Fitting a minibinder to a hydrophobic acyltransferase surface

How can a small protein cover an oily surface while accommodating the polar groups around it? That is the problem posed by this site on the phospholipid/glycerol acyltransferase domain-containing protein of Geothermobacter hydrogeniphilus, where helices rich in aromatic and aliphatic side chains lie beside arginine, lysine and asparagine. All structures and outcomes here are computer predictions, not measurements.

Target sequence: MSLPLFDPAVVPSGVPVRGNRFSRWFGRLLMRLGGWRIEGRFPDAPKMQIIVVPHTSNWDFVVGIQAVIALGIDAHWLAKHTLFESCLGPVLRRLGGIPVNRQAPRGAVEQIVELFNTRPALMLAITPEGTRRKVQHWKSGFYRIAWRAGVPLVPVFIDYRRKVIGILPPHPLSGDYDADLPVIRKLFADVTPKRPSCFQKPG

Starting 82-residue binder: EEEEEEEEEEEEYLKFKIKLIVLFVQLEEAYERRKSGGGGGDEEFEEAIRELEEFLEKYAKRHPSKKTIKVLEKFVLAYLLS

Structure prediction before any mutation:
């Protein structure tokens, strides 16, 4: 019995795409093995900032990546530039990784806004919490990026209880981070993180 | 104690998925280089297939009850036939 993992309309025609039929099939296989589905749809736009809440475990990255492969979207994510200097660098770039030097004099926000301004298309996934262990509150960088680049801010949640990756409508920005932040955080209030996952076997 | 054993199984399955994704990406890159007409692409492609097959066999040997391995082997064969 095979239910659809997601509606074809999840990826409108204007959204940047990559991969082929086999890679999309492979991504769908990975999602079926874990019991995952995708709900919602991306805006029909070539540029957007996606905020994902992968703050509880390394599973969040894997779940997100398999969804990207399954959808065939050309999504990108940022990582420390030193990770790309290893023999896995080409793999990370193929999966959408973009190196960032966090010690550069020019701030990360300005670097990312420039990426949006210089590319004809860019789907960029950002975690507003930073690292899971070191940050207890959201940093404003993700907000300033979307505001200054003028791109839609698309909230995406990962719910481990329902095994759903949810794509929410673009969230309007007022320009006032302190006013918008509580509303944005509330979008994720009912999402079940990986911990405390049920005691049932993960396989 | 039971929670700790479940965390070890989850961690091993997580590492399995990560390695599988890496191997698939490497296979896809080798396939594209082969299709673009590079002579060296055939050797890279065959090595990527061998690495993936060896990885799946090792995992299946350690986890004989896992249905996911049989499904992956079937789909790798379908990819090779395409």
């Amino acid at each position: 019995m095979s239910l659809p993992l997601f509606d074809p309309a999840v990826v409108p025609s204007g959204v940047p795409v990559r991969g082929n039929r086999f890679s999309r099939w492979f991504g769908r296989l990975l999602m079926r093995l874990g019991g995952w589905r995708i709900e919602g749809r991306f805006p029909d736009a070539p540029k957007m900032q996606i905020i994902v809440v992968p703050h509880t475990s390394n599973w969040d990255f894997v779940v997100g990546i398999q969804a990207v492969i399954a959808l065939g979207i050309d999504a990108h994510w940022l990582a420390k530039h030193t990770l790309f200097e290893s023999c896995l660098g080409p793999v990370l770039r193929r999966l959408g990784g973009i190196p960032v030097n966090r010690q550069a004099p020019r701030g990360a926000v300005e670097q990312i806004v420039e990426l949006f301004n210089t590319r004809p298309a860019l789907m960029l996934a950002i975690t507003p919490e930073g690292t899971r262990r070191k940050v207890q509150h959201w940093k404003s960088g993700f907000y300033r990026i979307a505001w200054r680049a003028g791109v839609p801010l698309v909230p995406v949640f990962i719910d481990y209880r329902r095994k759903v990756i949810g794509i929410l409508p673009p969230h309007p920005l007022s320009g006032d981070y302190d006013a918008d932040l509580p509303v944005i955080r509330k979008l994720f209030a009912d999402v079940t993180p990986k911990r405390p996952s049920c005691f049932q076997k993960p396989g | 104690e039971e929670e700790e054993e479940e965390e070890e199984e989850e961690e091993e399955y997580l590492k399995f998925k990560i390695k599988l994704i890496v191997l698939f990406v490497q296979l896809e890159e080798a396939y594209e280089r082969r299709k673009s007409g590079g002579g060296g692409g055939d050797e890279e492609f065959e090595e990527a297939i061998r690495e993936l097959e060896e990885f799946l066999e090792k995992y299946a040997k350690r986890h004989p009850s896992k249905k996911t391995i049989k499904v992956l082997e079937k789909f790798v064969l379908a990819y090779l036939l395409s």

Each trial makes replacements in the parent sequence, the best binder so far, and is compared with it.

What comes of changing leucine 20 to glycine in the first helix? The starting binder has no reliable pose, so its contacts are unknown.

Result: Computed binding goes down, and the parent sequence stays. The pose remains uncertain; glycine may weaken the helix as well as removing hydrophobic surface.

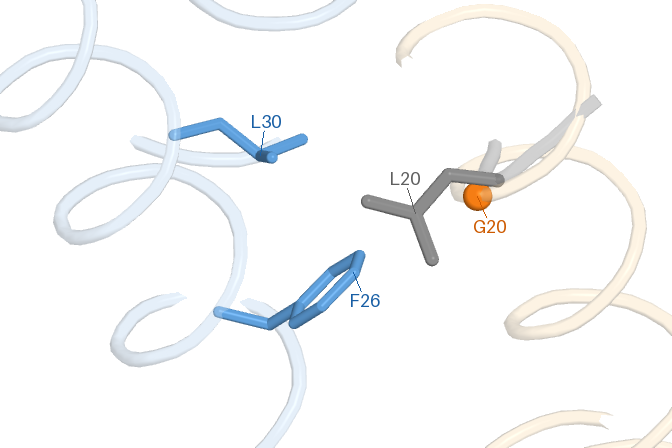
Leucine 20 to glycine near target Phe26 and Leu30, with the old side chain gray, the new orange and target residues blue. Here and below, any dashes link polar atoms that lie close in one sampled model; the text counts only contacts that most of the models share.

What about glutamate 29 to alanine, in the same helix, again with no known contacts?

Result: Computed binding goes up, and Ala29 is kept. A credible pose appears, with Ala29 against target Arg94. A small, helix-favoring residue probably allows a closer approach.

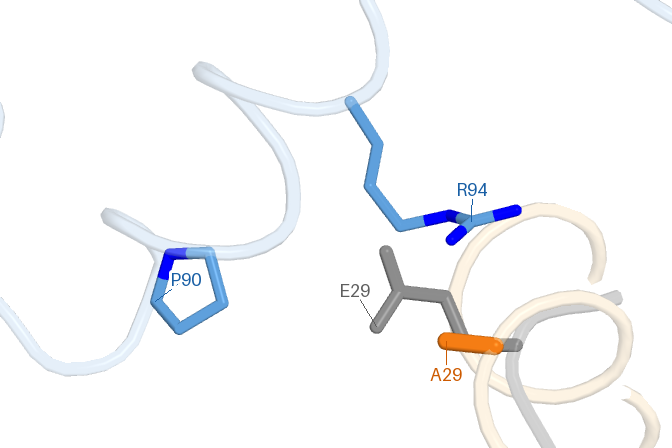
Glutamate 29 to alanine near target Pro90 and Arg94.

How do lysine 17 to leucine, valine 22 to isoleucine and valine 71 to alanine fare together? On the target, Lys17 hydrogen bonds to Gln66 and the Leu30 backbone and touches Val62, Val22 meets Val91, and Val71 grazes Trp25.

Result: Computed binding goes up, and all three carry forward. Leu17 lies against target Trp59 and Val62, Ile22 reaches Leu88 as well as Val91, and Ala71 brushes Leu29 and Leu33. Hydrophobic coverage may outweigh the lost hydrogen bonds, though no single replacement can be credited.

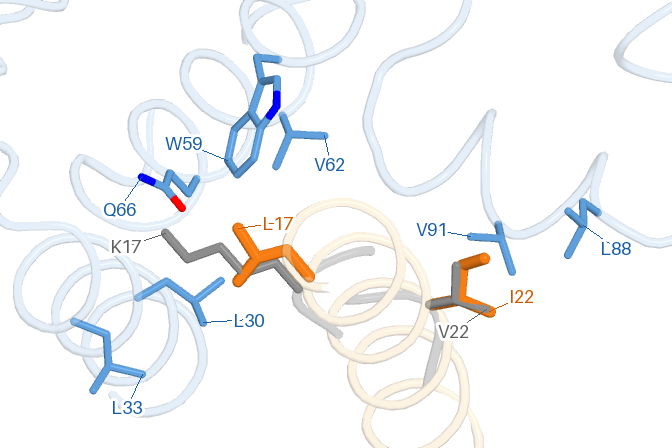
Lysine 17 to leucine and valine 22 to isoleucine with target Trp59, Val62, Gln66, Leu88 and Val91.

What does histidine 63 to phenylalanine do, in a loop where the histidine has no lasting target contact?

Result: Computed binding goes down, so His63 stays. Phenylalanine also makes no lasting contact, leaving the drop unexplained.

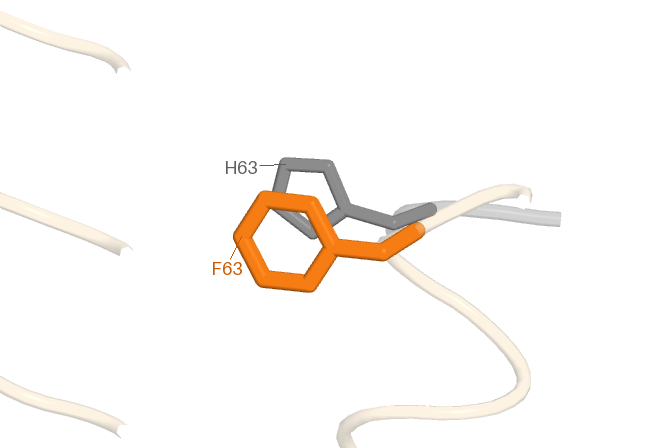
Histidine 63 to phenylalanine, with no target residue close enough to draw.

What follows from leucine 14 to isoleucine, where the leucine rests on target Trp59 and Val62?

Result: The replacement is dropped, as computed binding goes down. Ile14 keeps those partners. Binder Thr68 gains contact with target Leu33, but binder Glu28 loses a hydrogen bond to target Asn20. Branching nearer the backbone may shift how the helix sits.

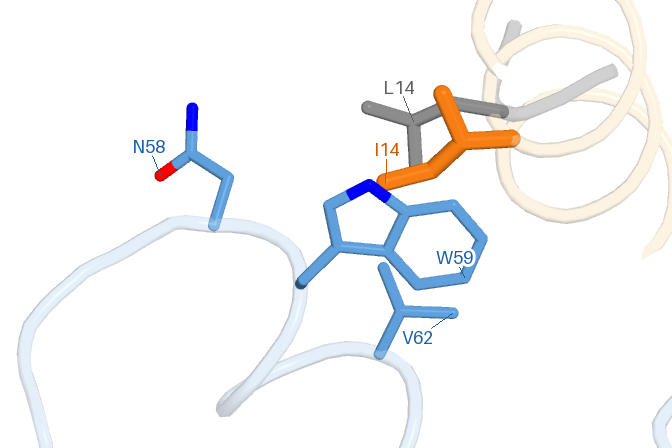
Leucine 14 to isoleucine beside target Asn58, Trp59 and Val62.

What of glutamate 10 to isoleucine with lysine 74 to valine? Glu10 forms a salt bridge with target Lys194, while Lys74, in the third helix, has no stable partner on the target.

Result: Computed binding goes down sharply, and neither is kept. No reliable pose remains. Losing the salt bridge is a plausible cause, but valine could also disturb the third helix.

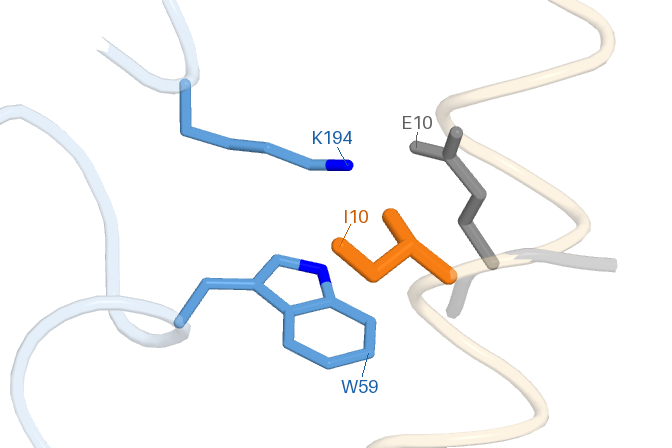
Glutamate 10 to isoleucine, laid onto the earlier design's pose, near target Trp59 and Lys194.

How does the third helix take phenylalanine 75 to methionine and tyrosine 79 to methionine? Phe75 contacts target Trp25, Phe26 and Leu29, and Tyr79 contacts Phe22.

Result: Computed binding goes up, and both join the parent sequence. Met75 retains target Trp25 and Phe26, and Met79 retains Phe22. Binder Tyr31, Thr68 and Ala71 now settle against target Phe22, Leu33 and Trp25, respectively. The flexible pair may let the helices nestle closer.

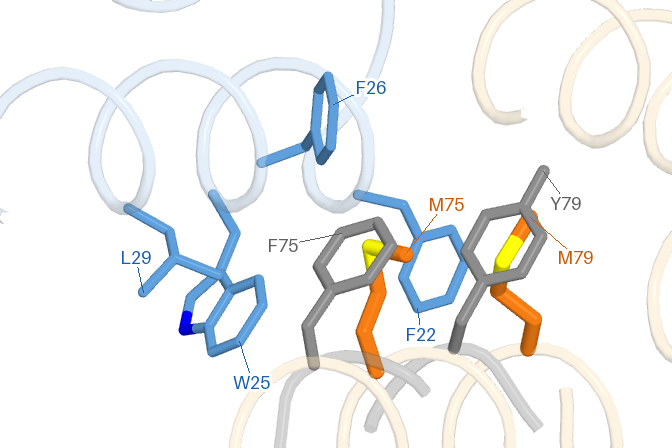
Phenylalanine 75 and tyrosine 79 to methionine with target Phe22, Trp25, Phe26 and Leu29.

What happens with glutamate 28 to asparagine? Glu28 now hydrogen bonds to target Ser23 and forms a salt bridge with Arg94.

Result: Asn28 carries forward, because computed binding goes up. It hydrogen bonds to target Asn20, as binder Glu32 now does too. A shorter polar side chain seems to suit this edge, even without the salt bridge.

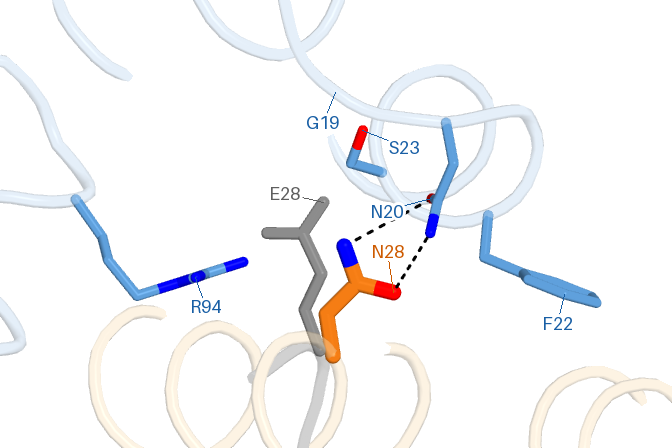
Glutamate 28 to asparagine near target Asn20, Ser23 and Arg94.

What about leucine 17 to methionine, phenylalanine 24 to asparagine and alanine 29 to tyrosine? On the target, Leu17 touches Trp59 and Val62, Phe24 covers Phe22, Ser23 and Phe26, and Ala29 meets Arg94.

Result: Computed binding goes down steeply, and the set is discarded. The pose becomes uncertain. Asparagine may leave the aromatic patch uncovered, or tyrosine may crowd target Arg94; the effects cannot be separated.

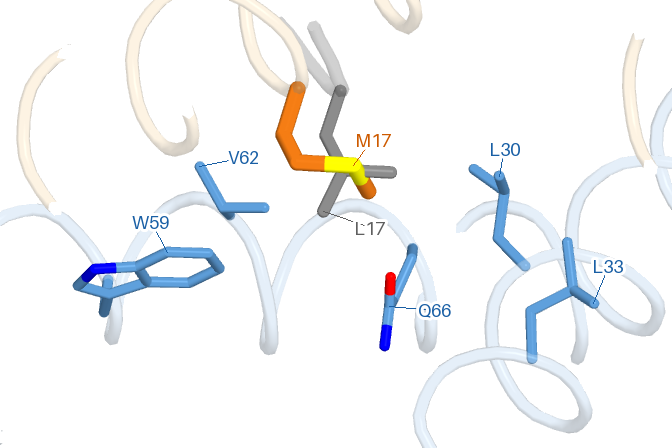
Leucine 17 to methionine near target Leu30, Trp59 and Val62.

How does asparagine 28 to phenylalanine fare, given the asparagine's hydrogen bond to target Asn20?

Result: Down goes computed binding, by a large margin, and Asn28 stays. No dependable pose is found. The ring cannot supply that hydrogen bond and is probably too bulky here.

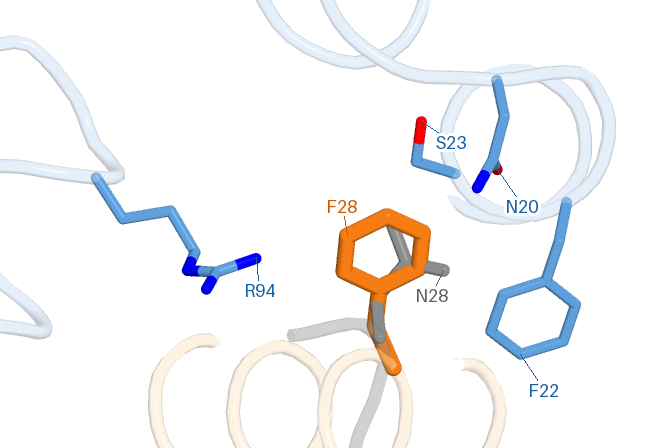
Asparagine 28 to phenylalanine near target Asn20, Phe22, Ser23 and Arg94.

What comes of leucine 20 to arginine, valine 25 to methionine and serine 82 to aspartate? On the target, Leu20 meets Phe26, Val25 sits against Val91, Arg94 and Leu95, and the terminal Ser82 grazes Arg21 and Phe22.

Result: Computed binding goes down heavily, leaving the parent sequence unchanged. The model cannot place this binder reliably. A charge on the hydrophobic face, or a longer side chain at 25, could be responsible.

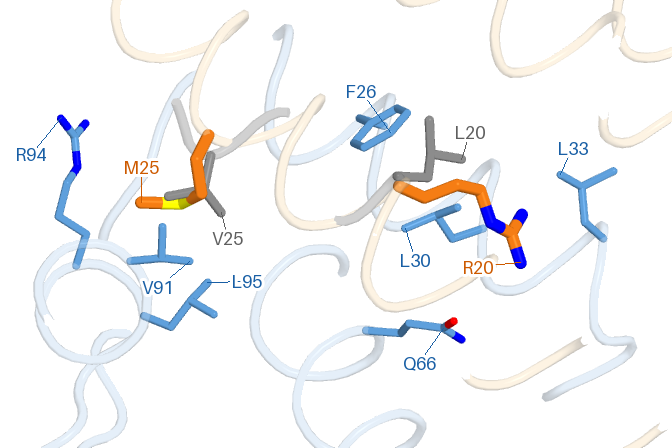
Valine 25 to methionine and leucine 20 to arginine with target Phe26, Val91, Arg94 and Leu95.

And serine 82 to aspartate with histidine 63 to phenylalanine and leucine 80 to alanine? Of the old residues, only Ser82 reaches the target, brushing Arg21 and Phe22.

Result: Computed binding goes up, and all three are adopted. Asp82 forms a salt bridge with target Arg21, and binder Leu72 gains contact with target Trp25. Phe63 and Ala80 make no lasting contact. The charge pair is a likely contributor, since Phe63 alone was unfavorable earlier, but it is not tested separately.

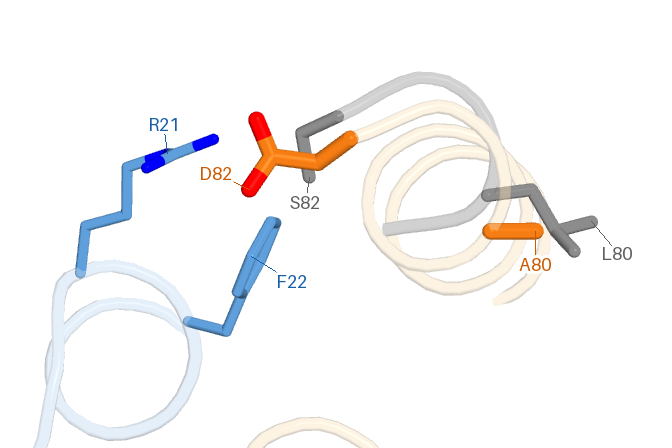
Serine 82 to aspartate and leucine 80 to alanine near target Arg21 and Phe22.

What does glutamate 6 to alanine do, early in the first helix, where the glutamate has no regular target partner?

Result: Computed binding holds about level, and Glu6 stays. Alanine finds no partner either, suggesting that this position lies outside the interface.

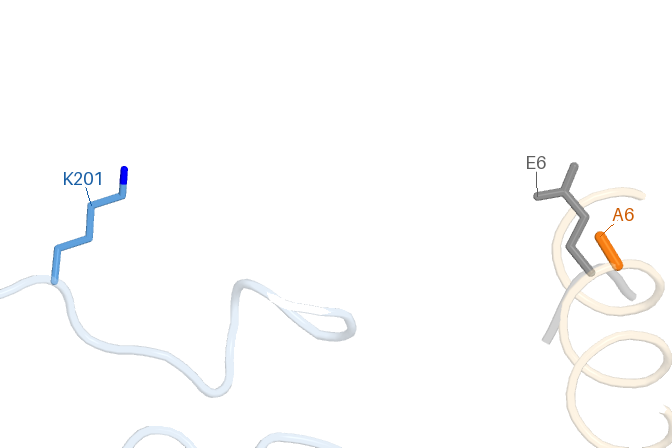
Glutamate 6 to alanine near target Lys201.

What about glutamate 53 to lysine, reversing a second-helix charge that has no lasting target contact?

Result: There is little change in computed binding, so Glu53 remains. Lysine also stays clear of the target, which probably explains the indifference.

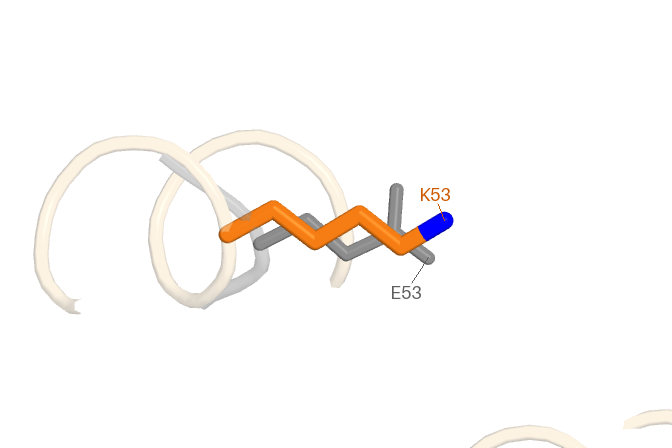
Glutamate 53 to lysine, with no target residue close enough to draw.

How do phenylalanine 24 to leucine and methionine 75 to phenylalanine fare? Phe24 covers target Phe22, Ser23 and Phe26, while Met75 now rests on Trp25.

Result: Computed binding goes down markedly, with no reliable pose, and both are rejected. Earlier binders held a pose with Phe75, so suspicion falls on losing the ring at 24, although the combination may matter.

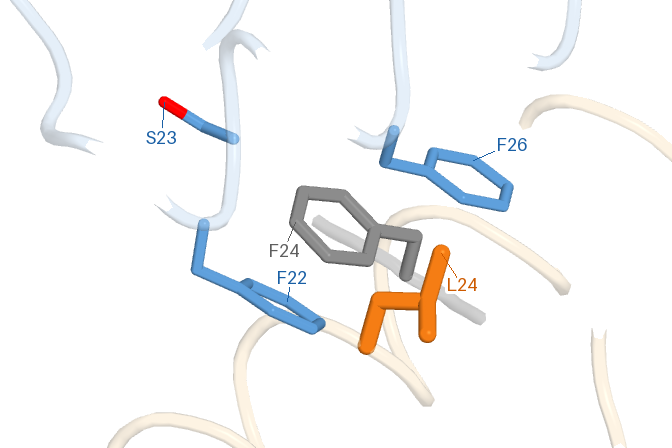
Phenylalanine 24 to leucine beside target Phe22, Ser23 and Phe26.

What follows from alanine 29 to serine, where the alanine touches target Arg94?

Result: Computed binding is essentially unchanged, and Ala29 is retained. Serine keeps the contact and adds a hydrogen bond to target Arg94, a gain perhaps offset by its weaker helix preference.

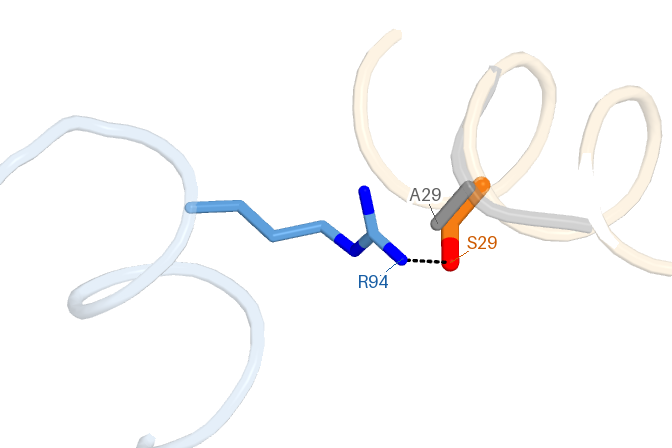
Alanine 29 to serine beside target Arg94.

The best design is the one from trial 12, with a confidently modelled interface and computed binding far above the start.

Its sequence: EEEEEEEEEEEEYLKFLIKLIILFVQLNAAYERRKSGGGGGDEEFEEAIRELEEFLEKYAKRFPSKKTIKALEKMVLAMALD

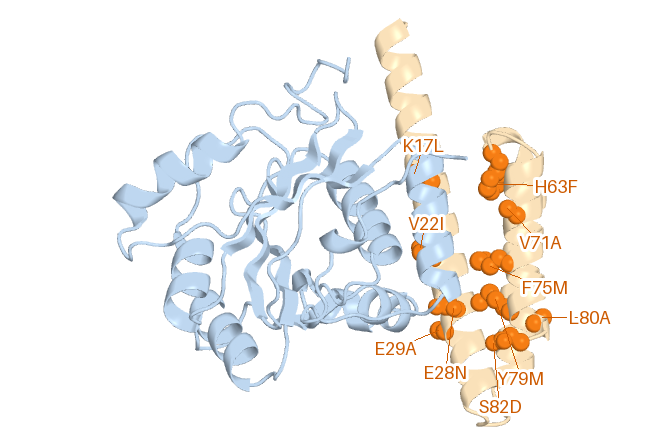
The whole final complex, with the target pale blue, the binder pale orange and side chains that differ from the start as orange spheres.

What does this target want? The predictions favor a hydrophobic first helix: binder Leu14 and Leu17 on target Trp59 and Val62; Leu20, Ile21 and aromatic Phe24 around target Phe26; and Ile22 and Val25 on target Val91. The third helix adds binder Leu72 and flexible Met75 on target Trp25, and Met79 on target Phe22.

At the edges, they favor a small residue at binder position 29, a short polar one at 28 facing target Asn20, and acidic Glu10, Glu32 and Asp82 opposite target Lys194, Arg94 and Arg21. They disfavor glycine at 20, isoleucine at 14 and phenylalanine at 28. More tentatively, since these came in groups, they argue against removing the acid at 10 or the ring at 24, placing charge at 20, or adding bulk at 25 or 29.